# Nanobody design against an Activator of Hsp90 ATPase homologue 1/2-like protein

The nanobody covers one face of a target helix and the loops beside it, a surface that mixes aromatic rings with glycines, prolines and acidic side chains. The target is an Activator of Hsp90 ATPase homologue 1/2-like C-terminal domain-containing protein from unclassified Deltaproteobacteria. All structures and binding outcomes here are computed, not measured.

Target sequence: MSLPAADIQSYTLSLTRDFNAPREKVFQAWTDPEILMKWFGPKGVTTESAQIDLKVGGKYQYTLKLPDGQIATHQGEYREIDPPNKLVFTGILDGQGCEGSAGLYAETVITIEFEDMGSSTRLTLTHDFLPTEASKESHAFGWNGSFDCLAEVLA

Starting nanobody, numbered sequentially rather than by an antibody scheme: QVQLVESGGGLVQTGDSLRLSCAASGRTFSNYVMGWFRQAPGKERELVAAINQGGTYTYYADFAKGRFTISRDNAKNMLYLRMSSLKPEDTAVYYCAASYPAFGRDPKEFMTYWGQGTQVTVSS

Backbone model:
């Protein structure tokens, strides 16, 4: 009584957050590695390095230091770059953050849309192909925490 | 290296409200995701609610939605759970817990620090 891997349901997380900055500045915070290192990750997590090859097919890699001293890598590949309106990139789950998916690696897709609200920006993040409900919820905590830090950097 | 001490438990009647508190000691309380868990006799410990570092995102188990409210005061290093419309099935030991954040980690699976618990008993 086991399910084939092809029957595993995938999950989508959708988050919307307003930032008090114009779209160009918010877009730059996602694409300039020096700015990204100042905010990426929820409070308590530090981005120690960031490499970004900002072109379709280009790769990115962030090295994160967790509060317990562990090192985690967030990496993937850009699929769409439409400044300052939209970014689409993959995010590779490496098994350490995929609760209930032990030994499985997943390619997820992150879509970020930047809407001009005048002097502010509405950011919508959609994270597709998350492997479990637990992974979806943990990413909700992670993304919301990162957005709190992004808001501080943009202020 | 945070110590957590729960308070506010007790014996109440069905339909009552109760507020649990969790005092945290140690540095950097605001760097932790916090949660309330409960364990009834003979049952597994289960997540009740969780709250991110800044209090801007919360999660509630289905049984808690609409009845329980998690909150935190980072200036005072306090975590709270307001429980209303209590039922006998809410009887349990309630634990405060803290975790450091990591992308993709389920707070239920990765809570690092735990309090000793406070008993809540709801009589019919």
């Amino acid at each position: 009584m086991s399910l084939p891997a092809a029957d595993i349901q995938s999950y989508t997380l959708s988050l919307t957050r307003d930032f008090n900055a114009p779209r160009e500045k918010v877009f730059q915070a996602w694409t300039d590695p020096e700015i990204l290192m100042k905010w990426f990750g929820p409070k308590g997590v530090t981005t120690e390095s960031a490499q970004i090859d900002l072109k379709v097919g280009g790769k990115y890699q962030y090295t994160l230091k967790l509060p317990d001293g562990q090192i985690a890598t967030h990496q993937g590949e850009y699929r769409e770059i439409d400044p300052p309106n939209k970014l689409v990139f993959t995010g590779i789950l490496d098994g350490q953050g995929c609760e209930g998916s032990a030994g499985l690696y997943a390619e997820t897709v992150i879509t970020i849309e930047f809407e001009d609200m005048g002097s502010s920006t509405r950011l919508t993040l959609t994270h597709d192909f998350l492997p479990t409900e637990a992974s979806k919820e943990s990413h909700a905590f992670g993304w919301n925490g990162s957005f709190d830090c992004l808001a501080e950097v943009l202020a | 290296q945070v110590q957590l001490v729960e308070s506010g438990g007790g014996l109440v009647q069905t339909g009552d409200s109760l507020r649990l508190s969790c005092a945290a000691s140690g540095r950097t309380f605001s760097n932790y995701v916090m949660g309330w868990f409960r364990q009834a006799p003979g049952k597994e410990r289960e997540l009740v609610a969780a709250i991110n570092q800044g209090g801007t995102y919360t999660y509630y188990a289905d049984f808690a939605k609409g009845r329980f409210t998690i909150s935190r005061d980072n200036a005072k290093n306090m975590l709270y759970l307001r429980m209303s419309s209590l039922k006998p099935e809410d009887t349990a030991v309630y634990y405060c817990a803290a975790s450091y954040p990591a992308f993709g980690r389920d707070p239920k699976e990765f809570m690092t620090y735990w309090g000793q618990g406070t008993q809540v008993t709801v009589s019919s």

At the start, the binder's V33, A50, N52, Y57, Y59 and P107 surround target F141, while binder F103 lies against target F40, P42, G142 and W143. Each step edits the reference, meaning the best design so far, and is compared with it.

## 1. Y57→W, F103→Y, D106→N

Combining Y57→W in CDR2 with F103→Y and D106→N in CDR3 gives a large predicted loss. In the reference, Y57 hydrogen-bonds to target E137, F103 has largely nonpolar surroundings, and D106 rests on target A134. The variant cannot be placed reliably, so no single edit can be blamed.

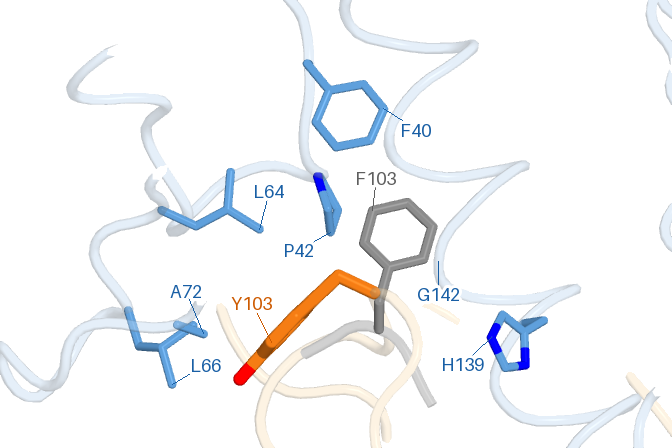
F103→Y near target F40, P42 and G142, with the old side chain gray, the new one orange and target residues blue. In every panel, a dashed line is a polar contact in that particular model; a bond that most other predictions lack is treated as absent in the text.

## 2. N31→P, G54→P, G104→S

With N31→P, G54→P and G104→S, one in each CDR, the design comes out far behind in the prediction. N31 originally touches target K43 and G44, G54 grazes target D148, and the G104 backbone bonds to target S138. No dependable pose emerges. Adding prolines and removing glycines may deny the loops the shapes they need.

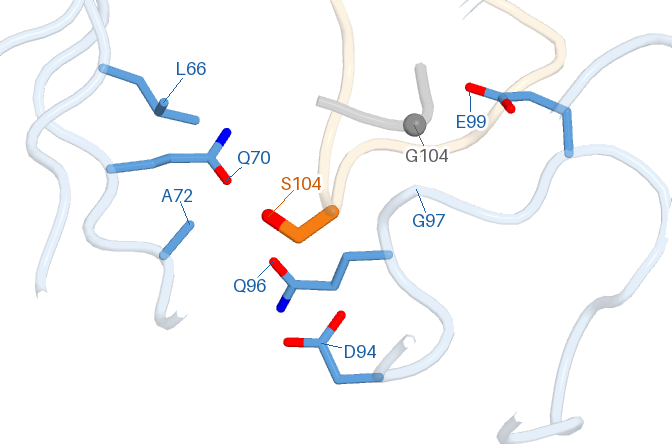
G104→S, with the variant laid onto the earlier pose, near target L66, Q70 and E99.

## 3. N31→T, R105→P

N31→T and R105→P together bring a large predicted loss. T31 keeps target G44 but trades K43 for P67, and P105 gives up the arginine's faint contacts. The pose shifts, and binder Q53 loses its hold on target K43. Proline may distort CDR3, though its effect is not isolated.

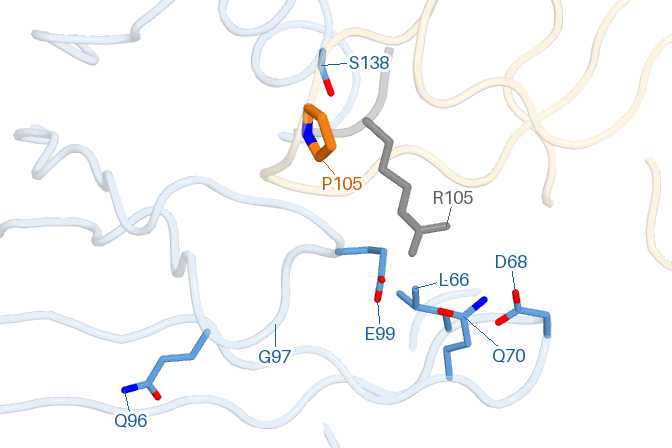
R105→P with target L66, D68, Q70, E99 and S138.

## 4. A102→G

A102→G in CDR3 comes out ahead in the prediction and becomes the reference. Alanine leans on target L66, whereas glycine only brushes target P42 and G142. Since packing does not explain the gain, the extra backbone freedom may be helping neighbouring F103 settle. That ring now lies against target F40, H74, H139, G142 and W143.

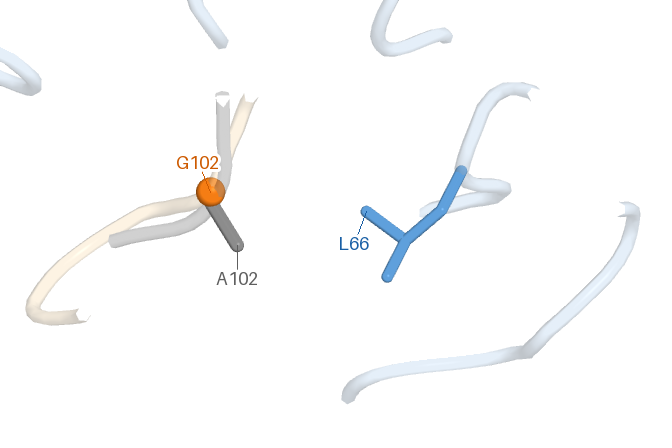
A102→G beside target L66.

## 5. T112→K

T112→K, late in CDR3, is a predicted loss. Neither side chain holds a steady contact with the target. Hydrogen bonds appear elsewhere, from binder Y100 to target D68 and from the binder's R105 backbone to target S138, so the contacts leave the loss unexplained.

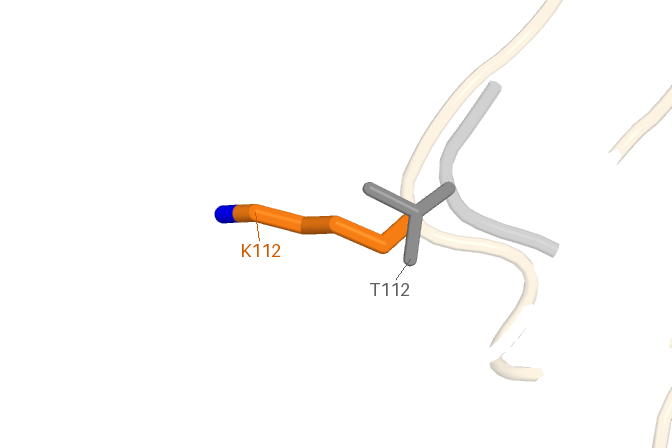
T112→K, with no target residue close enough to be drawn.

## 6. P107→F

The CDR3 edit P107→F falls behind in the prediction. Proline touches target F141, and phenylalanine extends that contact to E137 and S138, but binder P101 leaves target G44. The large ring may be accommodated at the expense of the rest of the loop.

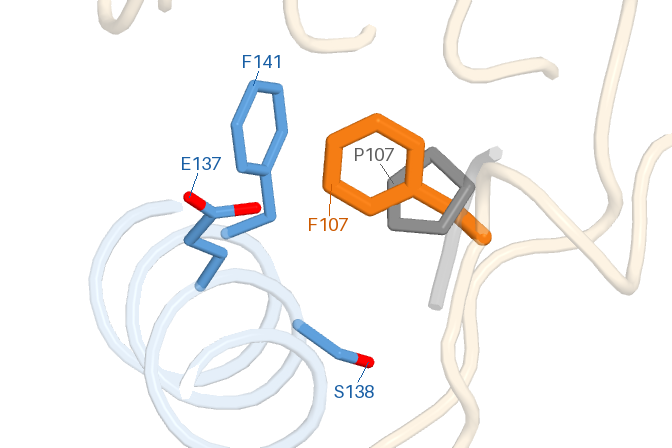
P107→F against target E137, S138 and F141.

## 7. T56→S

T56→S in CDR2 comes out about level in the prediction, and the reference stays. Serine retains the hydrogen bond to target D148 while losing threonine's packing against it. This suggests that the hydroxyl does the useful work and the methyl group is dispensable.

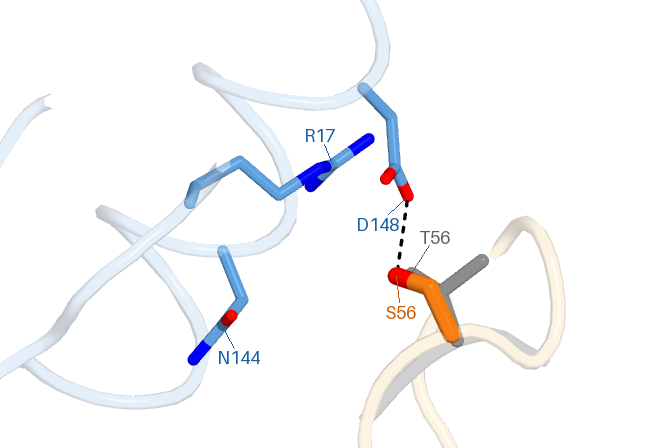
T56→S with target R17, N144 and D148.

## 8. F103→L

A large predicted loss follows from F103→L alone. The phenyl ring's contacts with target F40, H74, H139, G142 and W143 disappear. Leucine instead meets target P42 and L66 and makes a backbone hydrogen bond with target C98. Hydrophobicity alone seems insufficient here, probably because a flat ring fits this aromatic pocket better than a short, branched chain.

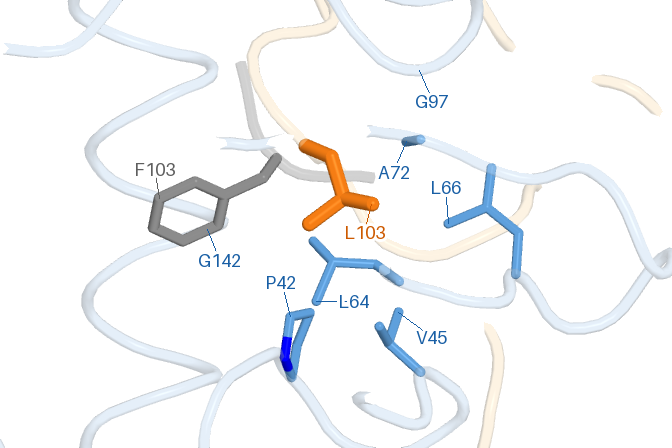
F103→L among target P42, V45, L64, L66 and G142.

## 9. G54→P, P107→A

Pairing G54→P with P107→A puts the design far behind in the prediction. Position 54 still only skims target D148, but A107 leaves target F141 and bonds through its backbone to target T132. As the nanobody shifts, its Y57 loses the hydrogen bond to target E137. Either stiffening CDR2 or loosening CDR3 could be responsible.

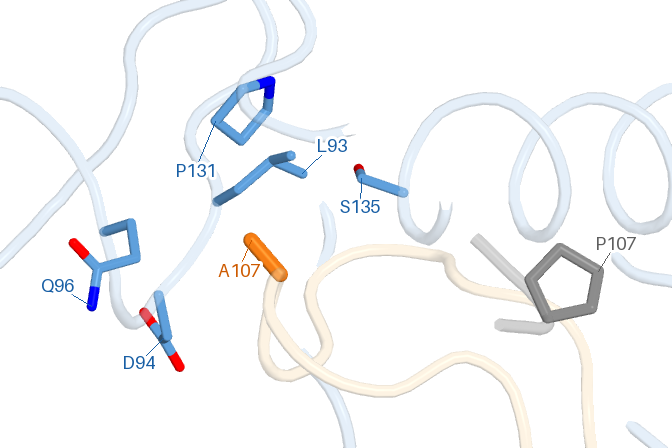
P107→A, with the old binder laid onto the new pose, near target Q96, P131 and S135.

## 10. A50→V, I51→T

The adjacent CDR2 edits A50→V and I51→T produce a large predicted loss. Position 50 still presses on target F141 and position 51 still hardly reaches it, so the contacts offer no explanation. Crowding by valine is possible, as is weaker internal packing from the more polar threonine.

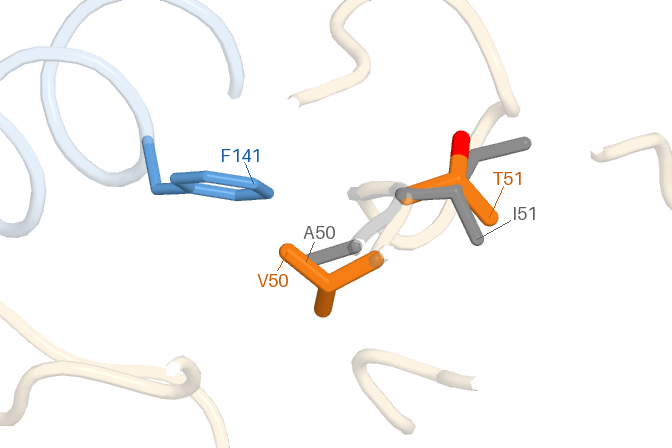
A50→V and I51→T beside target F141.

## 11. R105→Y

R105→Y in CDR3 comes out behind in the prediction. Arginine makes only glancing contact with target S138, while tyrosine rests against target C98. The added packing does not account for the result, but losing a positive charge near acidic target loops might.

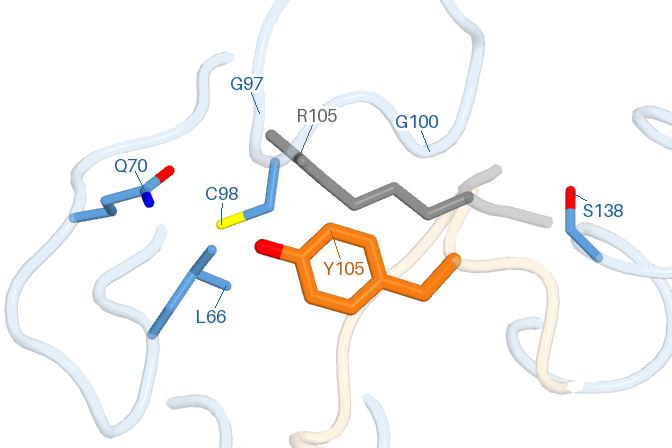
R105→Y near target Q70, G97, C98 and S138.

## 12. N31→K, G54→R

For N31→K with G54→R, the predicted loss is large. In the reference, these positions lie beside target G44 and D148 respectively. Arginine could in principle pair with that aspartate, but the variant has no trustworthy pose. The long side chains may not fit, or CDR2 may need its glycine.

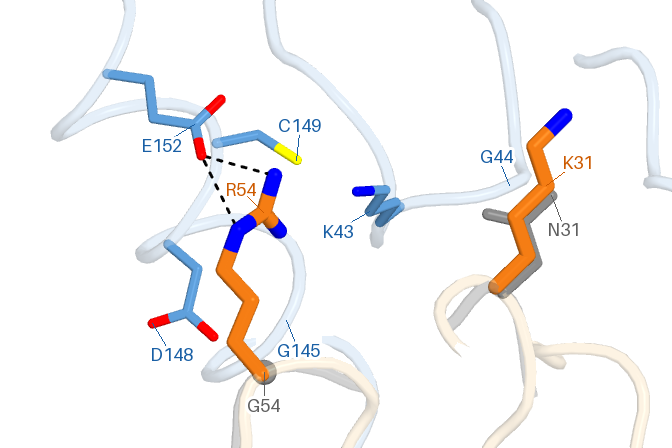
G54→R and N31→K with target K43, G44, D148 and E152.

## 13. N31→I, F110→E

N31→I in CDR1 and F110→E in CDR3 yield a predicted gain, and both join G102 in the reference. Where asparagine touches only target G44, isoleucine also reaches target K43, perhaps favouring the lysine's nonpolar stem. Position 110 has no lasting target contact before or after. The credit cannot be divided between the edits.

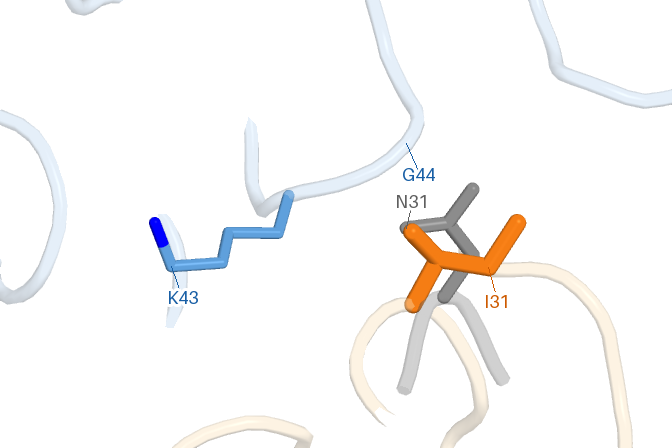
N31→I against target K43 and G44.

## 14. Y100→W, G104→W

The CDR3 pair Y100→W and G104→W ends up behind in the prediction. W100 adds target D68 to its contact with P67. W104 keeps the backbone bond to target S138, loses the one to target G100, and lies against target H139 and W143. Binder F103 also uses those rings and now loses target H74, which suggests competition for the pocket.

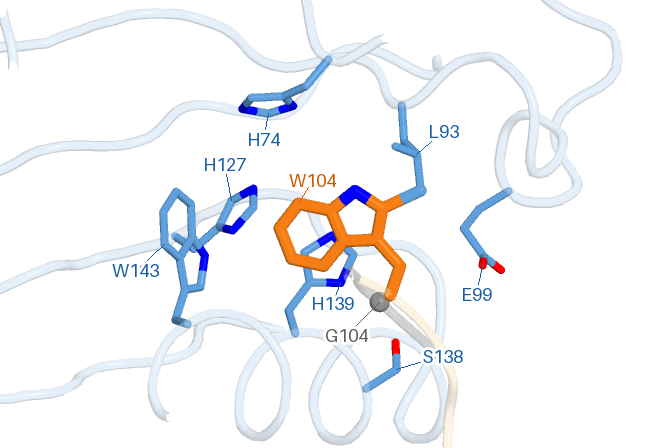
G104→W near target H74, S138, H139 and W143.

## 15. T56→S, P107→I, T112→K

Together, T56→S, P107→I and T112→K come out ahead in the prediction, and all enter the reference. S56 keeps the bond to target D148, I107 spreads from target F141 onto E137 and S138, and K112 forms a salt bridge with target D68. The pose shifts, letting the backbones of binder G102 and F103 bond to target S138, while binder Y57 loses its bond to target E137.

On an earlier reference, T56→S alone is neutral and T112→K alone is a loss. P107→I is never tried alone, and phenylalanine reaches the same residues in step 6 without benefit, so the gain may depend on side-chain shape and on the combination.

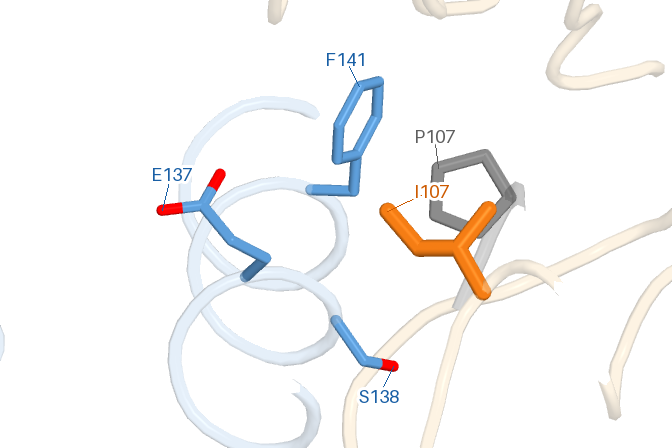
P107→I against target E137, S138 and F141.

## 16. A50→Y

A50→Y leaves the design far behind in the prediction. Tyrosine keeps target F141 and adds E137, but binder N52 loses its hydrogen bond to target D148, and binder G102 and F103 lose backbone bonds to target S138. The bulky ring plausibly wedges the nanobody away from the helix.

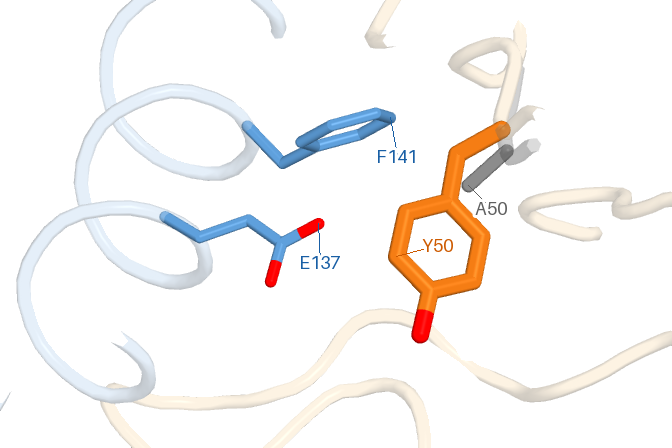
A50→Y beside target E137 and F141.

## 17. A50→V

On its own, A50→V registers a predicted loss. Like alanine, valine touches target F141. Binder I31 and P101 gain some packing, but binder G102 and G104 lose backbone bonds to target S138 and S135 respectively, and the salt bridge to target D68 breaks. Even modest extra bulk here seems to unseat CDR3.

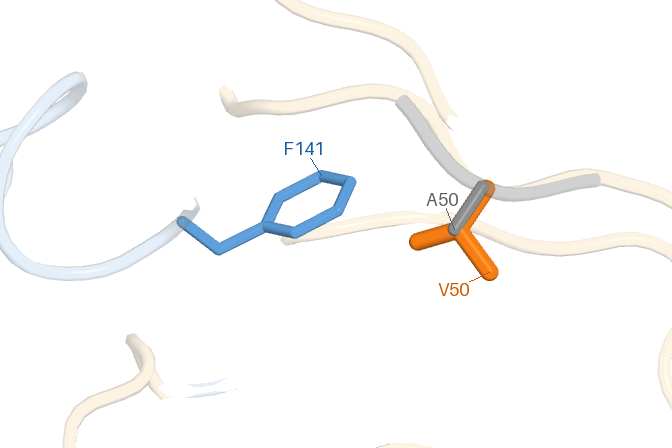
A50→V beside target F141.

## 18. A50→Y, G102→K, F103→M

The variant carrying A50→Y, G102→K and F103→M trails the reference in the prediction. Y50 stays on target F141, and K102 adds contact with target L66 and a hydrogen bond to target Q70. M103 occupies the pocket but loses target F40 and the backbone bonds to target S138. Binder N52 and Q53 also lose hydrogen bonds. The loss is smaller than for A50→Y alone, so the CDR3 edits may partly compensate.

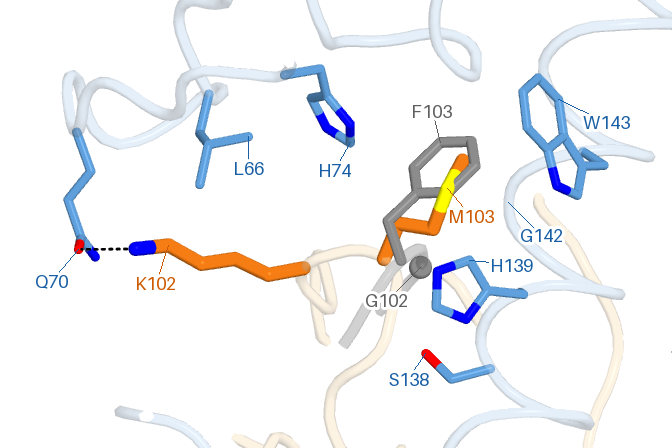
F103→M and G102→K with target L66, Q70, H74, H139 and W143.

## The resulting design

The best design is the reference from step 15, far ahead of the start in the prediction and with a confidently modelled interface. It carries N31→I, T56→S, A102→G, P107→I, F110→E and T112→K.

Final sequence: QVQLVESGGGLVQTGDSLRLSCAASGRTFSIYVMGWFRQAPGKERELVAAINQGGSYTYYADFAKGRFTISRDNAKNMLYLRMSSLKPEDTAVYYCAASYPGFGRDIKEEMKYWGQGTQVTVSS

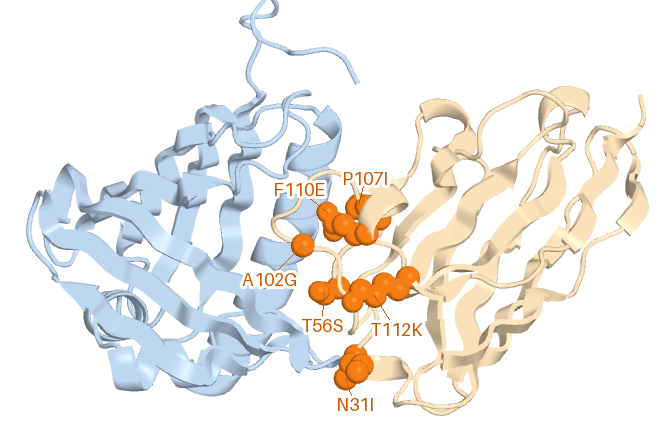
The whole final complex, with the target pale blue, the binder pale orange and side chains that differ from the start as orange spheres.

## What this target wants from a binder

The predictions favour two nonpolar anchors. One is phenylalanine at binder position 103, in the pocket formed by target F40, H74, H139, G142 and W143. The other is a cradle around target F141, built from binder V33, N52, Y57 and Y59, a small alanine at 50 and, in the best combination, isoleucine at 107.

Glycines at binder 102 and 104 appear to let the CDR3 backbone hydrogen-bond to target S135 and S138, and binder E110 also bonds to the latter in the final model. At the rim, either serine or threonine at binder 56 serves target D148, binder Q53 holds target K43, and binder I31 covers target G44 and P67. Lysine at binder 112 is favoured only in a combination where it reaches target D68.

The predictions disfavour extra bulk at binder 50, leucine at 103, tyrosine at 105 and phenylalanine at 107. Every variant replacing binder G54 or G104 also falls behind, though always alongside other edits. Added contacts often accompany a predicted loss, so a larger side chain is best judged by whether both anchors and the backbone bonds to the helix survive it.